Client: The target is an immunoglobulin-like domain-containing protein from Archangiaceae.

Target sequence: MTRWSLLLSCGAWMGLSACGPMGEALLATEQEVYSPGSELTVRLHNVSLRSLHYNLCYISLQREGPAGWVGVQIREPDESCPAILLNLKPGEAKSTQITLDSTLAEGTYRFSTSVELDGERRAVTSNSIQVTSQAAP

Starting minibinder: QLEIISARTVYDPDDDEYKSILTLANGDTVEVVISFPSGEPPEVEIYINGEYIDLTPDPDDNDENTRTYYFTYDGDDYALILRAGKRIELEKR

Structure prediction before any mutation:
Amino acid sequence: MTRWSLLLSCGAWMGLSACGPMGEALLATEQEVYSPGSELTVRLHNVSLRSLHYNLCYISLQREGPAGWVGVQIREPDESCPAILLNLKPGEAKSTQITLDSTLAEGTYRFSTSVELDGERRAVTSNSIQVTSQAAP
Amino acid sequence: QLEIISARTVYDPDDDEYKSILTLANGDTVEVVISFPSGEPPEVEIYINGEYIDLTPDPDDNDENTRTYYFTYDGDDYALILRAGKRIELEKR
Repeated sequence: MTRWSLLLSCGAWMGLSACGPMGEALLATEQEVYSPGSELTVRLHNVSLRSLHYNLCYISLQREGPAGWVGVQIREPDESCPAILLNLKPGEAKSTQITLDSTLAEGTYRFSTSVELDGERRAVTSNSIQVTSQAAP
Repeated sequence: QLEIISARTVYDPDDDEYKSILTLANGDTVEVVISFPSGEPPEVEIYINGEYIDLTPDPDDNDENTRTYYFTYDGDDYALILRAGKRIELEKR
């Protein structure tokens, strides 16, 4: 009888303190409930041991729909971002402020941004947030 | 000359590209394409009516929020200016 005991079973789901972060980057909001038209802060934290490259000007908002997550415009149509990637060193964090459109539909949303780590681009998504016109205090 | 009368930016997730589609007062369509090749600096390309136009990056750009590119079109010199949180600009030089 062979026992297979690996750190892969790092029972992160057993409790929050059971497993350290093995991710490379975390994206998070300060709250989980917002109203349309509110301003919020989104924070990218490099929890890896390597530098990553990013630009939060390119952050996007996504709404949960029947077929998955759908992009939602958070920028004026004629706006752009410069073609620049910035360095975020191990342990550093960077925040940006986003104003939710005052007409934003109620529902479940998340933020997404791309980062480059070890020459590989990947999407980083935030915690879900609830957008409701009956704003929580 | 290159007066922008409408603009929109769309993201193409299949190619990881941001495309800005500009309509000019003279009826021309300008497409500005920003792409993120792995392990390399971001790239900017511009097309006017589907024709690729060579861009020369400003060699003195050191601002984290702005990049400027120069090009010639129909005998005149222009700058493409991308600023964070601002409209795309096309300026005659």

Consultant: All structures here, and all verdicts on binding, are computed rather than measured.

Client: Tell me what the binder swaps R8V/E40D do to predicted affinity.

Consultant: They lower it. Binder position 8, in the first strand, grazes target P77 with either side chain. At binder loop position 40, the shorter aspartate loses a faint contact with target E116. Such marginal contacts don't clearly explain the drop. The starting design stays.

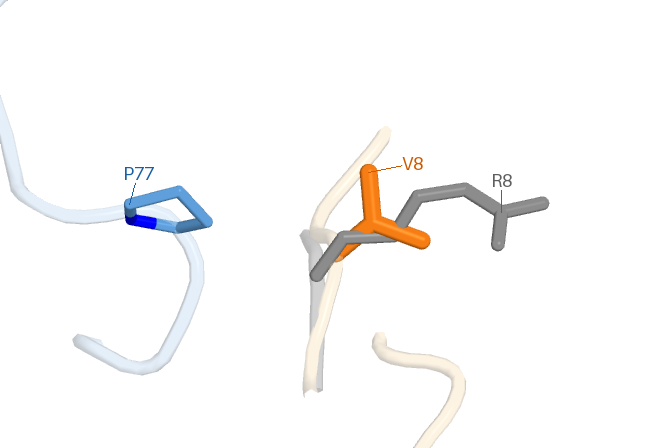
R8V beside target P77, with the old side chain gray, the new one orange and target residues blue. Throughout, dashed lines are the polar contacts of just the one model drawn; some don't hold up in repeat predictions, and the text doesn't count them.

Client: Is binding predicted to rise after T66I/L82A?

Consultant: No, it falls steeply. Both are binder strand residues: T66 brushes target P82 and I84, and L82 brushes target S80, C81 and P82. The mutant has no reliable placement on the target. Trimming leucine may weaken the binder's own packing, though either swap could be responsible.

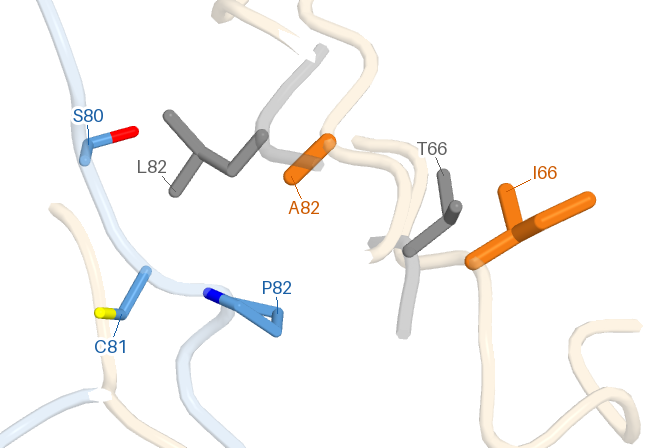
L82A and T66I overlaid on the earlier pose, near target S80, C81 and P82.

Client: Does the binder bind better with R8K/P42F/N65S?

Consultant: No, it is predicted to bind far worse. Binder loop residue P42 originally rests against target A83, I84 and L85, while binder R8 and N65 make only glancing contacts. No convincing complex remains. Phenylalanine may be too bulky for a spot that compact, rigid proline fits.

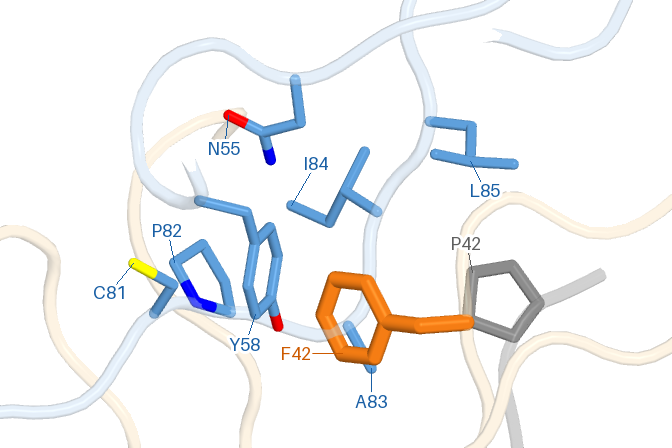
P42F overlaid on the earlier pose, near target Y58, A83, I84 and L85.

Client: Frankly, is T9V/Y18I bad news for binding?

Consultant: Yes, predicted binding suffers badly, and the docking becomes uncertain. In the binder's first two strands, T9 hydrogen-bonds to the backbone of target P77 and E79, while Y18 lies against target Y58 and bonds to its backbone. The swaps remove two hydroxyls and an aromatic ring, any of which could matter.

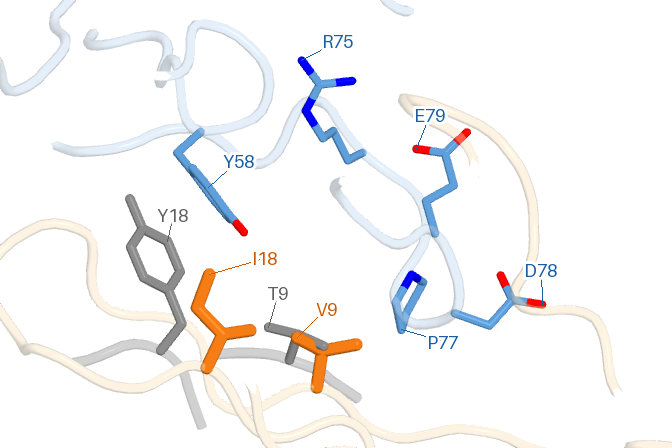
T9V and Y18I with target Y58, P77, D78 and E79.

Client: Choose one label for G39P/R67A/R87K: beneficial, detrimental or neutral.

Consultant: Beneficial in the predictions, making this the best design so far. Binder loop position 39 gives up its backbone hydrogen bond to target E116, but neighbouring S38 now bonds to target E116 and the G119 backbone and leans on target R121. Proline may stiffen the loop usefully. Binder A67 keeps target P82 but loses I84, and binder K87 preserves the salt bridge to target D78. No swap earns the credit alone.

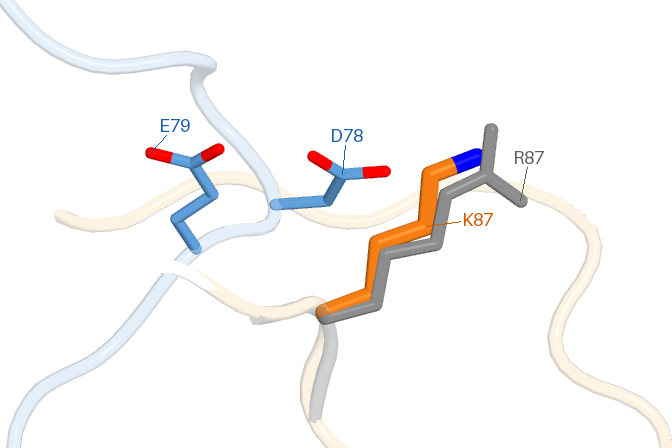
R87K beside target D78 and E79.

Client: What does Y18V/K86Q do to affinity?

Consultant: It lowers predicted affinity sharply, leaving no dependable complex. Valine probably cannot reach target Y58 as binder Y18 does. Binder loop residue K86 bonds to target S80 through its backbone, which glutamine could also do, so I suspect the lost ring more.

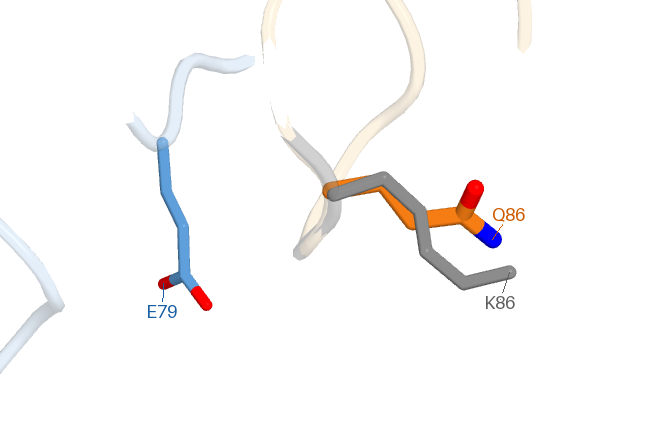
K86Q overlaid on the earlier pose, near target E79.

Client: Determine whether binding rises after L82Y/R83K/I88V.

Consultant: No, computed binding falls a long way, with no trustworthy arrangement. Binder strand residues L82 and R83 skim target S80 and P82. Binder loop residue I88 pairs its backbone with target D78 and presses against S80. Tyrosine might crowd this stretch while valine underfills it.

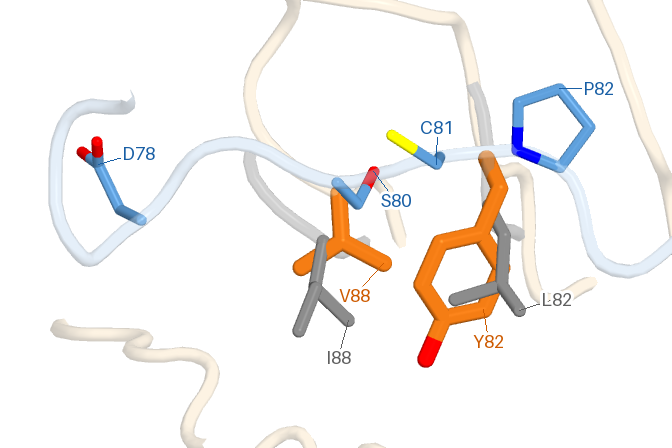
L82Y and I88V with target D78, S80, C81 and P82.

Client: Is the target bound better with R8S/K87R?

Consultant: Yes, better by prediction, and this becomes the best design so far. Binder S8 still only grazes target P77, and the restored R87 keeps the packing and salt bridge with target D78. Elsewhere, binder A84 gains contact with target C57. The contacts at the swapped positions don't explain the gain.

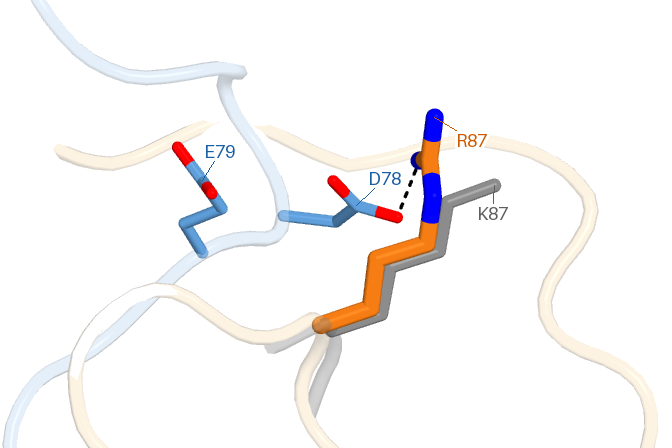
K87R beside target D78 and E79.

Client: Plainly put, does A7Q/L82I/R83Y hurt binding?

Consultant: Yes, modelled binding suffers greatly, and the binder cannot be placed reliably. Its first-strand A7 sits against target D78, where glutamine may lack room. The other swaps reshape the binder strand beside target S80, so the cause stays open.

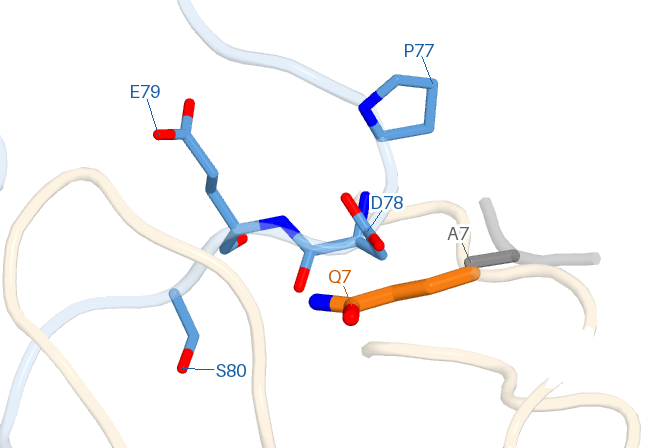
A7Q overlaid on the earlier pose, near target P77 to S80.

Client: Is A7I/S8M/R87Y beneficial, detrimental or neutral?

Consultant: Strongly detrimental in the model, with no credible docking. Tyrosine lacks the positive charge that binder R87 offers target D78, and isoleucine adds bulk where binder A7 meets that same aspartate. Either seems likelier to matter than changing binder S8, which hardly reaches the target.

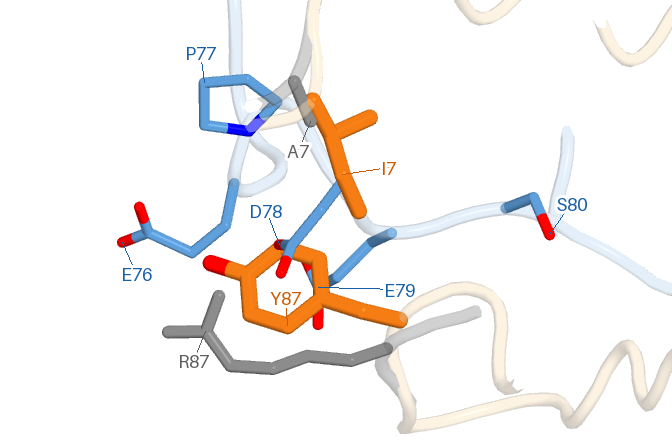
R87Y and A7I overlaid on the earlier pose, near target E76 to S80.

Client: Tell me how S38P/D63S affects affinity.

Consultant: It lowers expected affinity greatly, and the binder shifts. Proline lacks the hydroxyl that binder S38 offers target E116 and finds no lasting contact. Binder loop position 63 moves from the edge of target I84 to the edge of R50, and binder A84 leaves target C57.

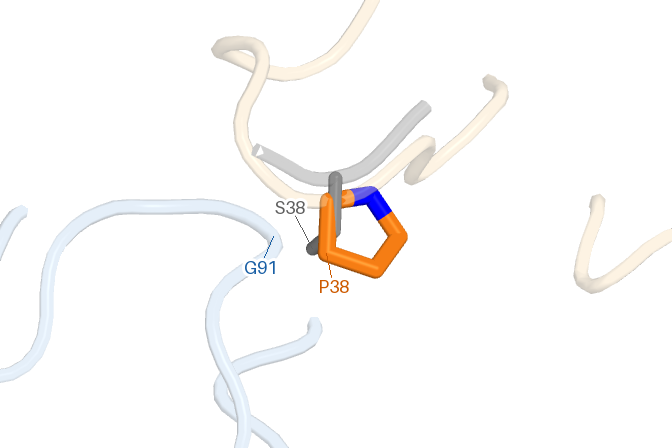
S38P near target G91, with the old binder overlaid on the new pose.

Client: Does binding rise after I46L/D63S?

Consultant: No, predicted binding stays about flat, so the mutant isn't kept. Binder strand position 46 has no consistent target contact either way, and S63 brushes target I84 as D63 does. Since D63S is tolerated here, S38P probably explains the previous mutant's loss.

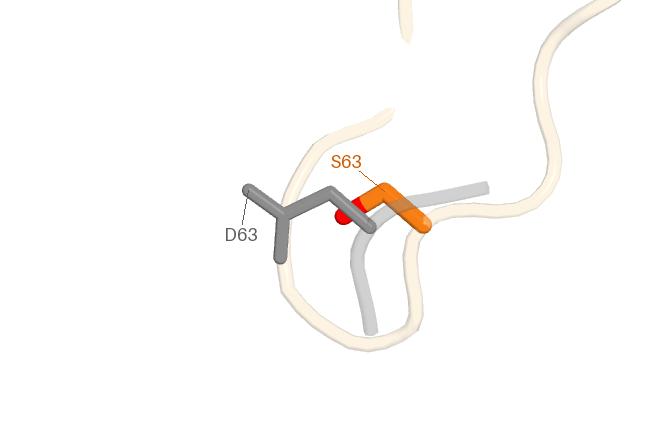
D63S, with no target residue close enough to draw.

Client: Does the binder hold the target better with S38M/D63Y/K86E?

Consultant: No, far worse by prediction, with no clear binding mode. Methionine cannot replace binder S38's hydrogen bond to target E116, and tyrosine adds bulk near target I84. Binder E86 would also bring negative charge near target D78 and E79, which may repel it.

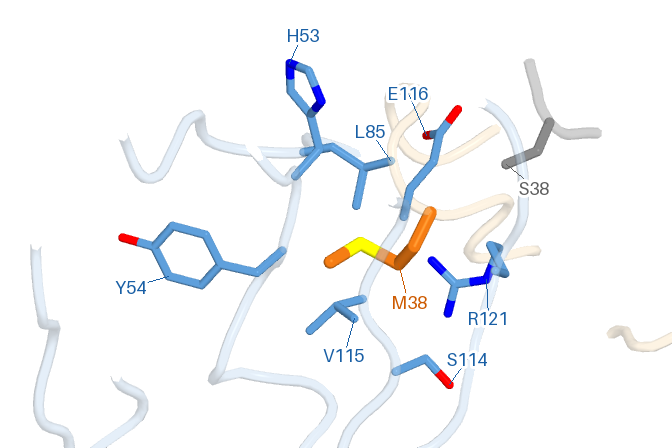
S38M overlaid on the earlier pose, near target L85, E116 and R121.

Client: Honestly, is E43V/G85Y/I88R bad news?

Consultant: Yes, computed binding suffers heavily, and the complex is unresolved. Binder strand residue E43 only skims target A83. Binder loop residue G85 lies near target C57, E79 and S80, where tyrosine may not fit. Arginine also replaces binder I88's hydrophobic packing against target D78 and S80 with a long, charged chain.

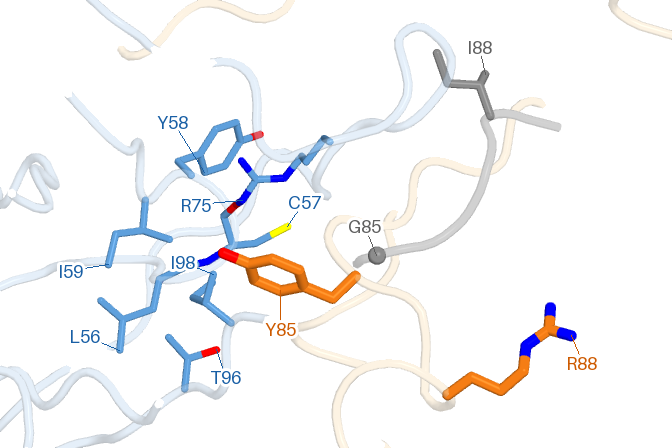
G85Y and I88R overlaid on the earlier pose, near target C57, Y58 and R75.

Client: Label Y18V/P42Y/I88H: beneficial, detrimental or neutral.

Consultant: Detrimental, by a wide predicted margin, with no reliable placement. Three binder packing residues change together: Y18 against target Y58, P42 against target A83 to L85, and I88 against target D78 and S80. Each position features in an earlier large loss, though never alone.

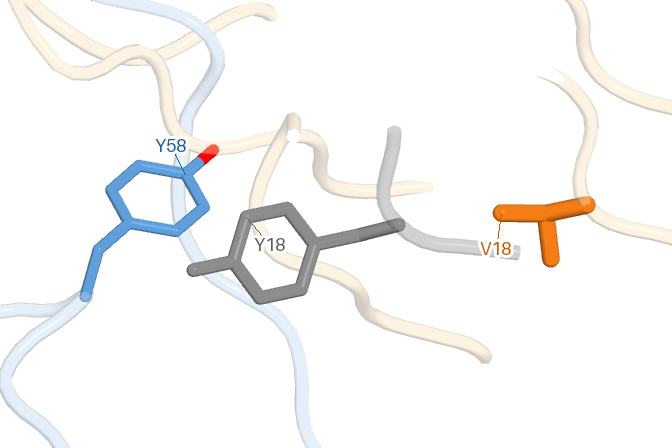
Y18V overlaid on the earlier pose, beside target Y58.

Client: What happens to affinity with D63S/T66R/A67S?

Consultant: Predicted affinity rises, and this becomes the best design so far. Binder strand residue S67 keeps the contact with target P82 and adds a hydrogen bond to the target's A83 backbone. Binder S63 and R66 remain peripheral. Binder N62 gains packing with target I84, while binder I34 and A84 lose target A83 and C57 respectively. The new hydroxyl plausibly helps, but it isn't tested alone.

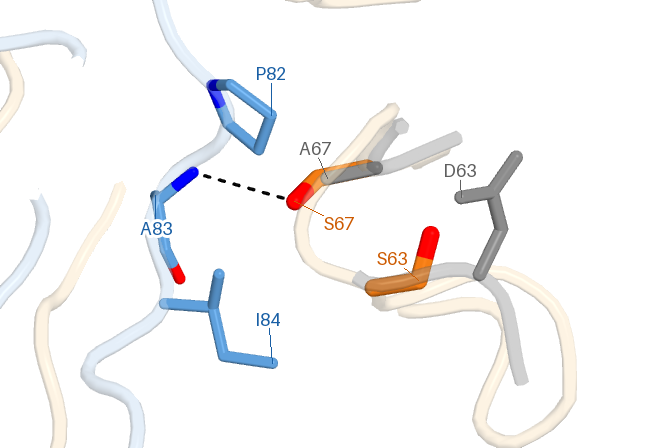
A67S and D63S with target P82, A83 and I84.

Client: Determine whether binding rises after D15K/P37N/P39G.

Consultant: No, modelled binding falls, so the mutant is dropped. Binder loop positions 15 and 37 have no stable target contact before or after. Binder G39 still grazes target E116, but binder S38 loses its bond to E116 and its packing against target R121. Those contacts arrive and leave with P39, suggesting that proline positions S38, although other swaps accompany it both times.

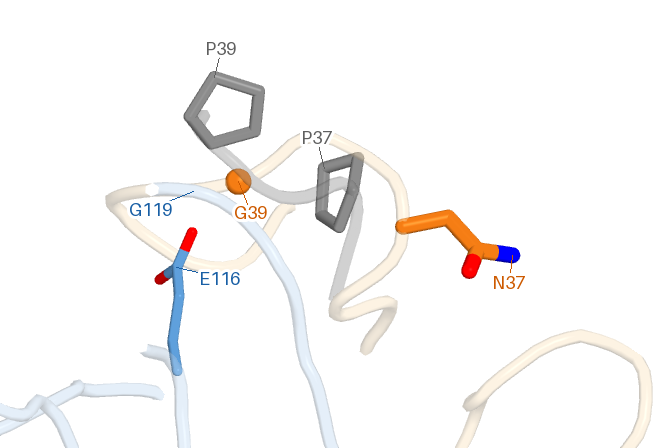
P39G and P37N with target E116 and G119.

Client: Which design is best overall?

Consultant: The one carrying R8S/G39P/D63S/T66R/R67S relative to the start. It is predicted to bind far better, with a confidently modelled interface.

Final sequence: QLEIISASTVYDPDDDEYKSILTLANGDTVEVVISFPSPEPPEVEIYINGEYIDLTPDPDDNSENRSTYYFTYDGDDYALILRAGKRIELEKR

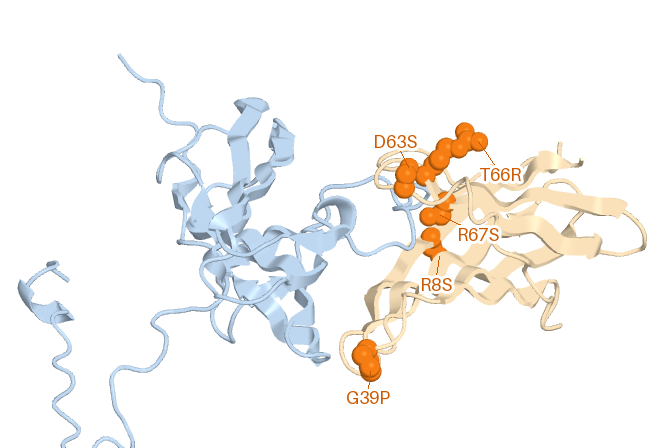
The final complex, with the target pale blue, the binder pale orange and side chains that differ from the start as orange spheres.

Client: What does this target want from a binder?

Consultant: The predictions favor a close fit along the target's P77 to L85 loop, using its exposed backbone. Binder T9 and S67 offer small hydroxyl side chains to the backbone of target P77 and A83, while the binder backbone at 83, 85, 86 and 88 bonds to target S80 or D78. Target D78 suits a small residue at binder 7 and a positive one at 87, either arginine or lysine.

For packing, they favor aromatic binder Y18 and F36 against target Y58, compact binder P42 against target A83 to L85, and aliphatic binder L82 and I88 beside target S80. Binder S38, probably steadied by P39, bonds to target E116, and acidic binder D16 and E64 pair with target R121 and K94.

They disfavor bulk at binder 7, 42 and 85, losing the ring at 18, the hydroxyl at 38 or the charge at 87, and replacing L82 or I88. Because every mutant combines swaps, these position-by-position preferences remain inferences.